# Tuning a minibinder against the S1 motif domain of bS1

The target was an S1 motif domain of small ribosomal subunit protein bS1 from Staphylococcus aureus: NEIIEAKVTEVVKGGLVVDVGQRGFVPASLISTDFIEDFSVFDGQTIRIKVEELDPENNRVILSRK

The starting design was an 88-residue minibinder: NNQFAGLSRAQVRAVIRRLKRNLVKHRRAVKENAARIKALRAEYAAGSGGDRRRIKRAIHRTAVKYDIALFDAVFTPKDIRMLQRRLQ

Predicted complex (target, then binder):
Amino acid sequence: NEIIEAKVTEVVKGGLVVDVGQRGFVPASLISTDFIEDFSVFDGQTIRIKVEELDPENNRVILSRK
Amino acid sequence: NNQFAGLSRAQVRAVIRRLKRNLVKHRRAVKENAARIKALRAEYAAGSGGDRRRIKRAIHRTAVKYDIALFDAVFTPKDIRMLQRRLQ
Repeated sequence: NEIIEAKVTEVVKGGLVVDVGQRGFVPASLISTDFIEDFSVFDGQTIRIKVEELDPENNRVILSRK
Repeated sequence: NNQFAGLSRAQVRAVIRRLKRNLVKHRRAVKENAARIKALRAEYAAGSGGDRRRIKRAIHRTAVKYDIALFDAVFTPKDIRMLQRRLQ
């Protein structure tokens, strides 16, 4: 249940790529309770997120901004 | 940053094999979750008010799975190519 701050390193079609010491991904559906069509404003920003799922087999962590 | 750092050449080859197997799974998950969303949207359109909240939550959960699968399908080939380059 920890909230961490992480920099958005890339905006992709399905969400945000973030750096949390390893590759992290915030799915588009977990960015906001409001619908957001264009995530480009997040590029390069530091956002507050929490770990949703760990999956070392797939070399990334899933996070939520909600 | 790079969880593949420090691997021997044999370990790199093993990771490549695992990522290739995973890529097949990711591509299948993209197709399956897309089909599930389509089915759920049809169910939502046909459903009564009582079921709509349950169906809407299912659409949301499935959309999260779809986004994750799509991310994995895009980035897994990039990781494979990077690792293959280390073997040259």

The site combined a nonpolar patch on the target's strands (V12, V17, F25, P27 and I62) with the target arginines R23 and R60. Target loops around S29 and from E57 to N59 offered hydrogen-bonding partners. The binder met this surface mainly through its second helix.

All structures and outcomes described here were predicted computationally, and none was measured. Each variant was built on the best design so far, the incumbent, and compared with it. Residues belong to the binder unless assigned to the target.

## 1. Positions 3 and 74

When Q to V at position 3 and V to K at position 74 were modeled together, the complex was stabilized. In the N-terminal loop, V3 rested against target N59, as Q3 had. On the second helix, K74 reached target V12, whereas the shorter valine had lacked a steady partner, and elsewhere R18 settled against target E57. Neither mutation could be credited alone, and both entered the incumbent.

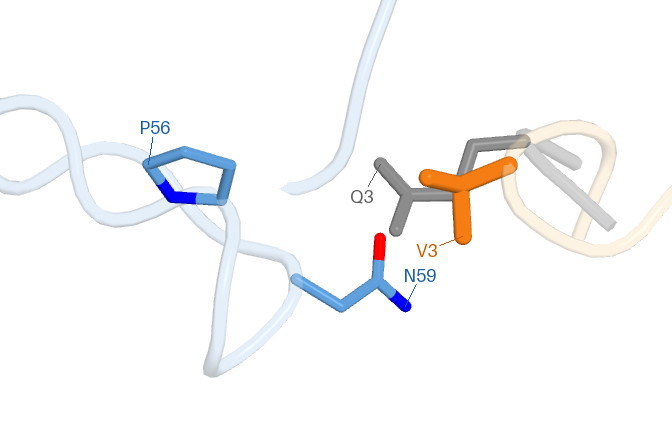
Q to V at position 3 near target P56 and N59, with the old side chain gray, the new one orange and target residues blue. In every panel, a dashed line is a polar contact in that particular model; only those that persist from model to model count as bonds in the text.

## 2. Positions 18 and 74

With R to F at position 18 and K to Q at position 74, the binder was predicted to underperform the incumbent. On the first helix, F18 still touched target E57, but its ring could not replace arginine's hydrogen bond to that backbone. Q74 only grazed target V12 and K13, and F71 lost target V17. The pair was dropped.

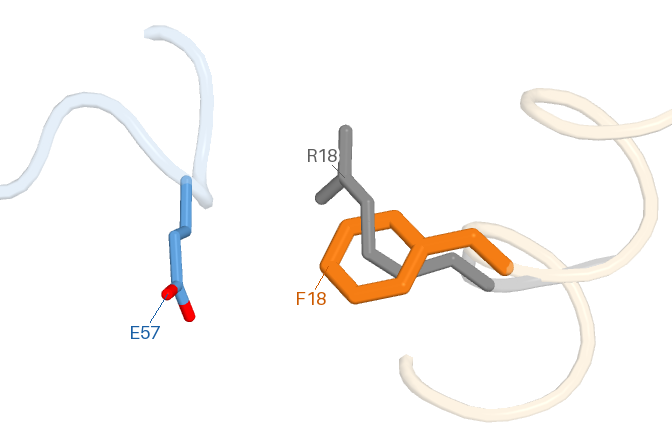
R to F at position 18, beside target E57.

## 3. Position 63

The expectation for A to K at position 63 was unchanged binding. Despite its length, lysine only brushed target S29 from the second helix, as alanine had. Nearby, D67 traded its contact with target A28 and a hydrogen bond to target S29 for contact with target F25, while F75 lost target V12. The incumbent stayed.

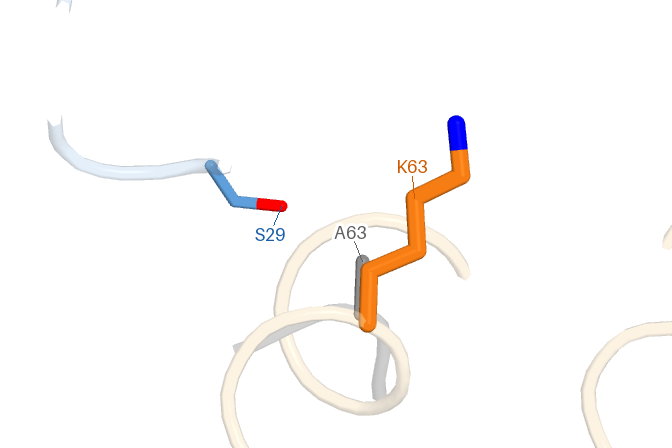
A to K at position 63, beside target S29.

## 4. Position 60

The computed outcome of H to N at position 60 was no real change in binding. This second-helix histidine had touched target S29 and hydrogen-bonded to target K66, while asparagine found no lasting partner. A new hydrogen bond from the V64 backbone to target S29 may have compensated. The mutation was not kept.

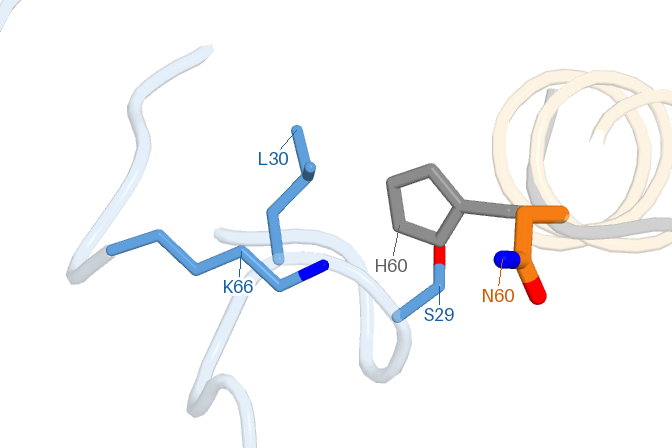
H to N at position 60, with target S29, L30 and K66.

## 5. Position 72

When D to A at position 72 was modeled, the complex was about as stable as before. The second helix gave up a salt bridge to target R60, and H26 lost its hydrogen bond to target N58. The charge pair apparently added little, perhaps because water competed for both partners. D72 remained.

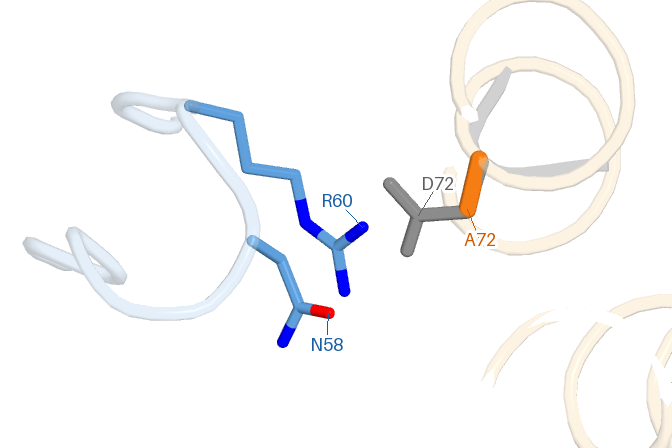
D to A at position 72, with target N58 and R60.

## 6. Positions 64 and 79

With V to S at position 64 and D to W at position 79, the binder was predicted to fall far behind the incumbent. On the second helix, V64 had leaned on target L30, while D79 had formed a salt bridge with target R23 and a hydrogen bond with target N59. The variant could not be placed reliably on the target, leaving no new contacts to interpret, and it was discarded.

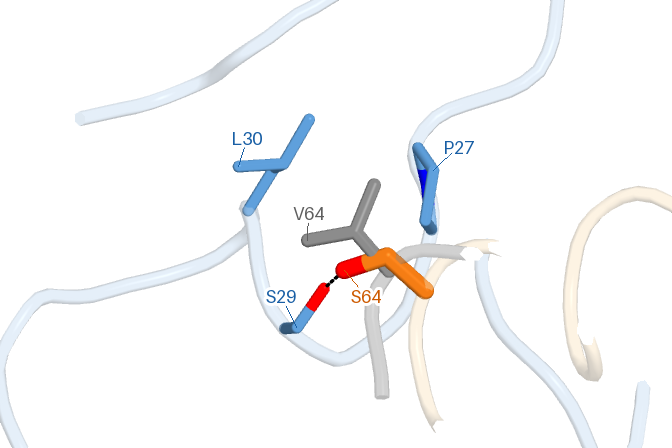
V to S at position 64, with target P27, S29 and L30.

## 7. Position 75

The prediction for F to D at position 75 was much weaker binding. From the second helix, the ring had covered target V12, V17 and R23. Aspartate formed a salt bridge with that arginine but abandoned both valines, and F4, R18 and H26 lost contacts with the target's E57 to N59 loop. The new charge pair probably could not repay the lost nonpolar burial, and F75 stayed.

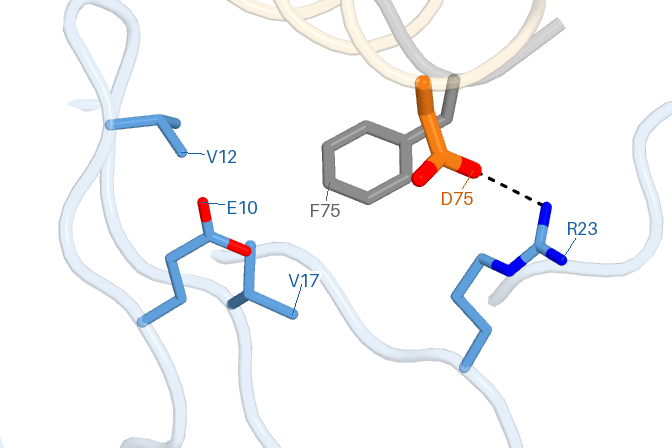
F to D at position 75, with target V12, V17 and R23.

## 8. Position 75

The modeled outcome of F to I at position 75 was essentially unchanged binding. Isoleucine also left the target valines, lying against target R23 and R60 instead. Losing those valine contacts therefore could not fully explain the aspartate result: hydrophobic character seemed to matter more than the ring or its exact partners. The incumbent was retained.

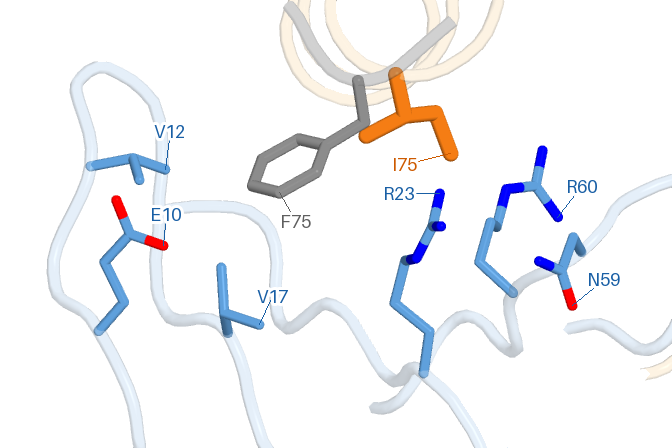
F to I at position 75, with target V12, V17, R23 and R60.

## 9. Position 1

When N to Q at position 1 was modeled, stability was largely unaffected. Asparagine had made no steady contact, and glutamine merely skimmed target N59, as might be expected at the tip of a terminal loop. R18 gained a salt bridge to target E57 without evident benefit. The mutation was left out.

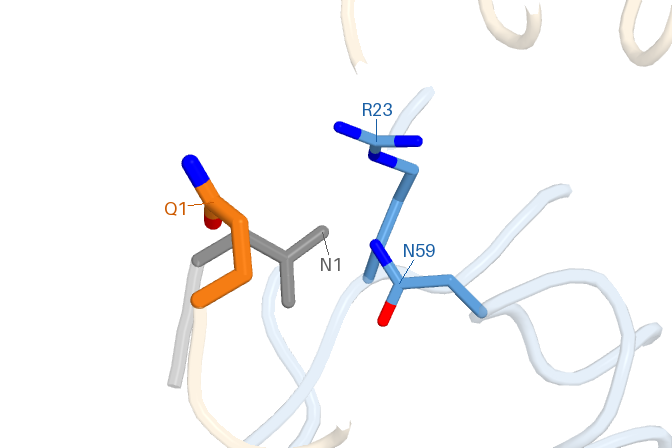
N to Q at position 1, with target R23 and N59.

## 10. Positions 63 and 78

With A to K at position 63 and K to V at position 78, the binder was predicted to outbind the incumbent. K63 again only brushed target S29. Farther along the second helix, V78 grazed target R23, where lysine had lacked a steady contact. Elsewhere, V3 reached target Q22, R18 hydrogen-bonded to target N58 as H26 let go of it, and D72 nestled against target R60.

Since K63 alone had been neutral, the gain seemed to require V78, perhaps because it removed a positive charge near target R23. Both mutations were carried forward.

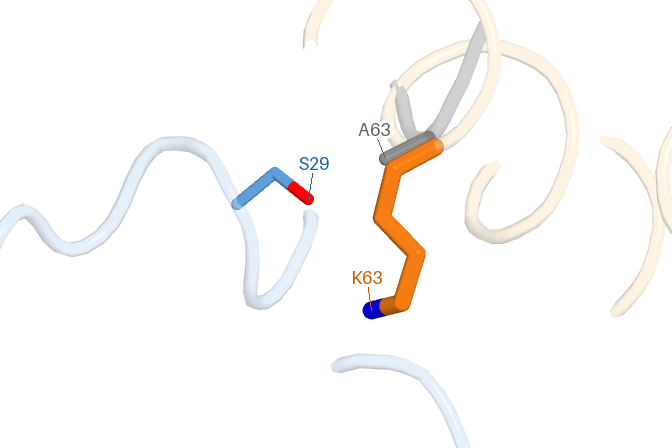
A to K at position 63, near target S29.

## 11. Positions 75 and 79

The expectation for F to W at position 75 with D to Y at position 79 was sharply weakened binding. No dependable bound arrangement emerged. Both original residues had met target R23, so larger rings may have crowded that spot while eliminating the salt bridge. Neither was kept.

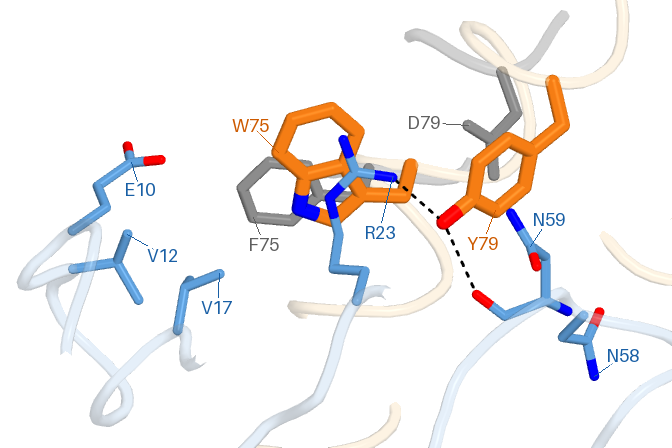
F to W at position 75 and D to Y at position 79, with target V12, V17, R23 and N59.

## 12. Positions 66 and 71

The computed outcome of Y to F at position 66 and F to Y at position 71, both on the second helix, was no appreciable change in binding. Position 66 lost a marginal touch on target K13. Y71 stayed against target R23 and F25 and hydrogen-bonded to the arginine, but left target V17 and R60, possibly an even trade. The incumbent stood.

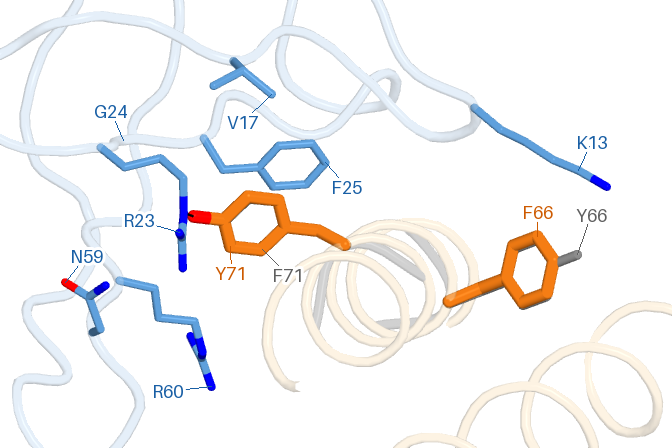
Y to F at position 66 and F to Y at position 71, with target K13, V17, R23 and F25.

## 13. Position 64

When V to S at position 64 was modeled alone, the complex was destabilized. Serine exchanged valine's nonpolar contact with target L30 for a hydrogen bond to target S29, and V3, R18 and F75 also lost contacts. A small polar group was apparently a poor substitute beside the leucine, so V64 remained.

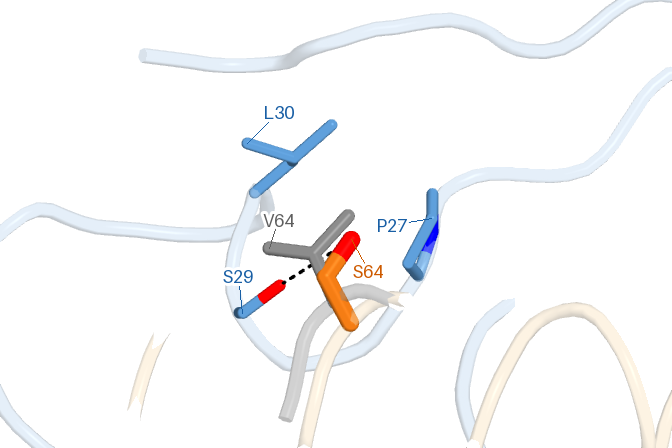
V to S at position 64, near target P27, S29 and L30.

## 14. Position 79

With D to F at position 79, the binder was predicted to trail the incumbent by a wide margin, and its placement became uncertain. Phenylalanine could supply neither the salt bridge to target R23 nor the hydrogen bond to target N59. Every variant with an aromatic residue here had fared badly, though lost charge and added bulk could not be told apart. D79 stayed.

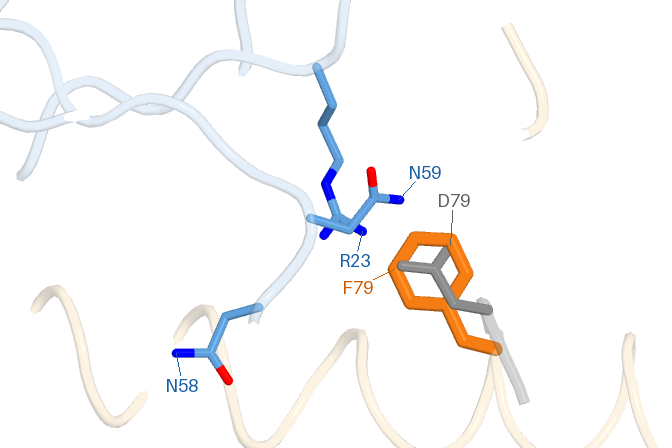
D to F at position 79, with target R23, N58 and N59.

## 15. Positions 18 and 67

The prediction for R to M at position 18 with D to Y at position 67 was far weaker binding. M18 touched target E57 but lacked arginine's hydrogen bonds to that loop. On the second helix, Y67 lay against target K13, G14 and F25, giving up target P27 and the hydrogen bond to the target A28 backbone. V64, I68 and F75 lost nonpolar contacts too, suggesting a disturbed helix fit. Both mutations were rejected.

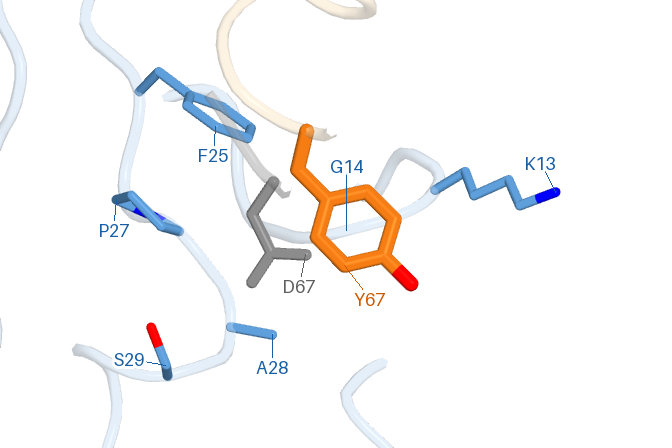
D to Y at position 67, with target K13, G14, F25, P27 and A28.

## 16. Position 67

The modeled outcome of D to E at position 67 was a gain in binding. Glutamate preserved the contacts with target G14, P27 and the A28 backbone, fitted against target A28 and S29, and added hydrogen bonds to that serine, including its backbone. V64 also reached target P27. The extra methylene probably let the carboxylate sit better against the loop, and this variant became the incumbent.

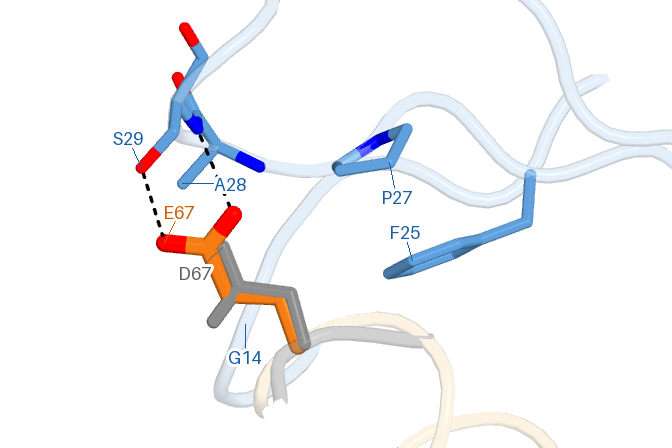
D to E at position 67, with target G14, P27, A28 and S29.

## The resulting design

The best design overall carried V3, K63, E67, K74 and V78, and was predicted to bind far better than the start: NNVFAGLSRAQVRAVIRRLKRNLVKHRRAVKENAARIKALRAEYAAGSGGDRRRIKRAIHRTKVKYEIALFDAKFTPVDIRMLQRRLQ

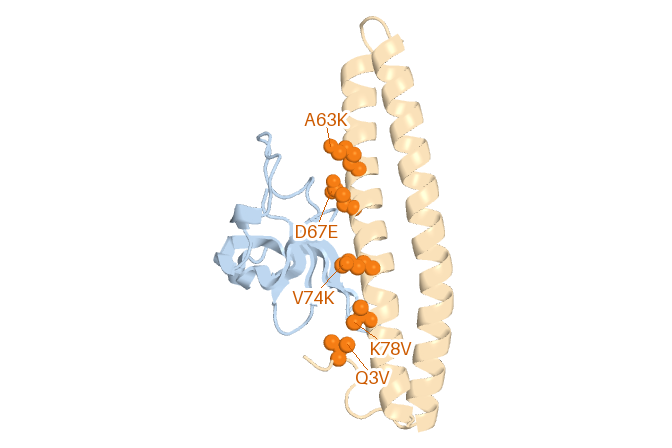
The final complex, with the target pale blue, the binder pale orange and side chains that differ from the start as orange spheres.

## What this target wants

The predictions favored a hydrophobic helix face supported by well-placed acids. They preferred glutamate at 67 for the target's A28 and S29, aspartate at 79 for target R23 and N59, valine over serine at 64, and phenylalanine or isoleucine at 75. Position 71 accepted phenylalanine or, in a paired change, tyrosine, while I68, never varied, covered target P27 and I62. R18 hydrogen-bonded to the target's E57 loop and seemed worth keeping, although it was never changed alone.

Positions 1, 60, 63 and 72 tolerated the substitutions tried, and valine appeared preferable to lysine at 78. The predictions argued against aromatic residues at 79, and against trading nonpolar side chains at 64 or 75 for polar ones, even when a new hydrogen bond or salt bridge formed.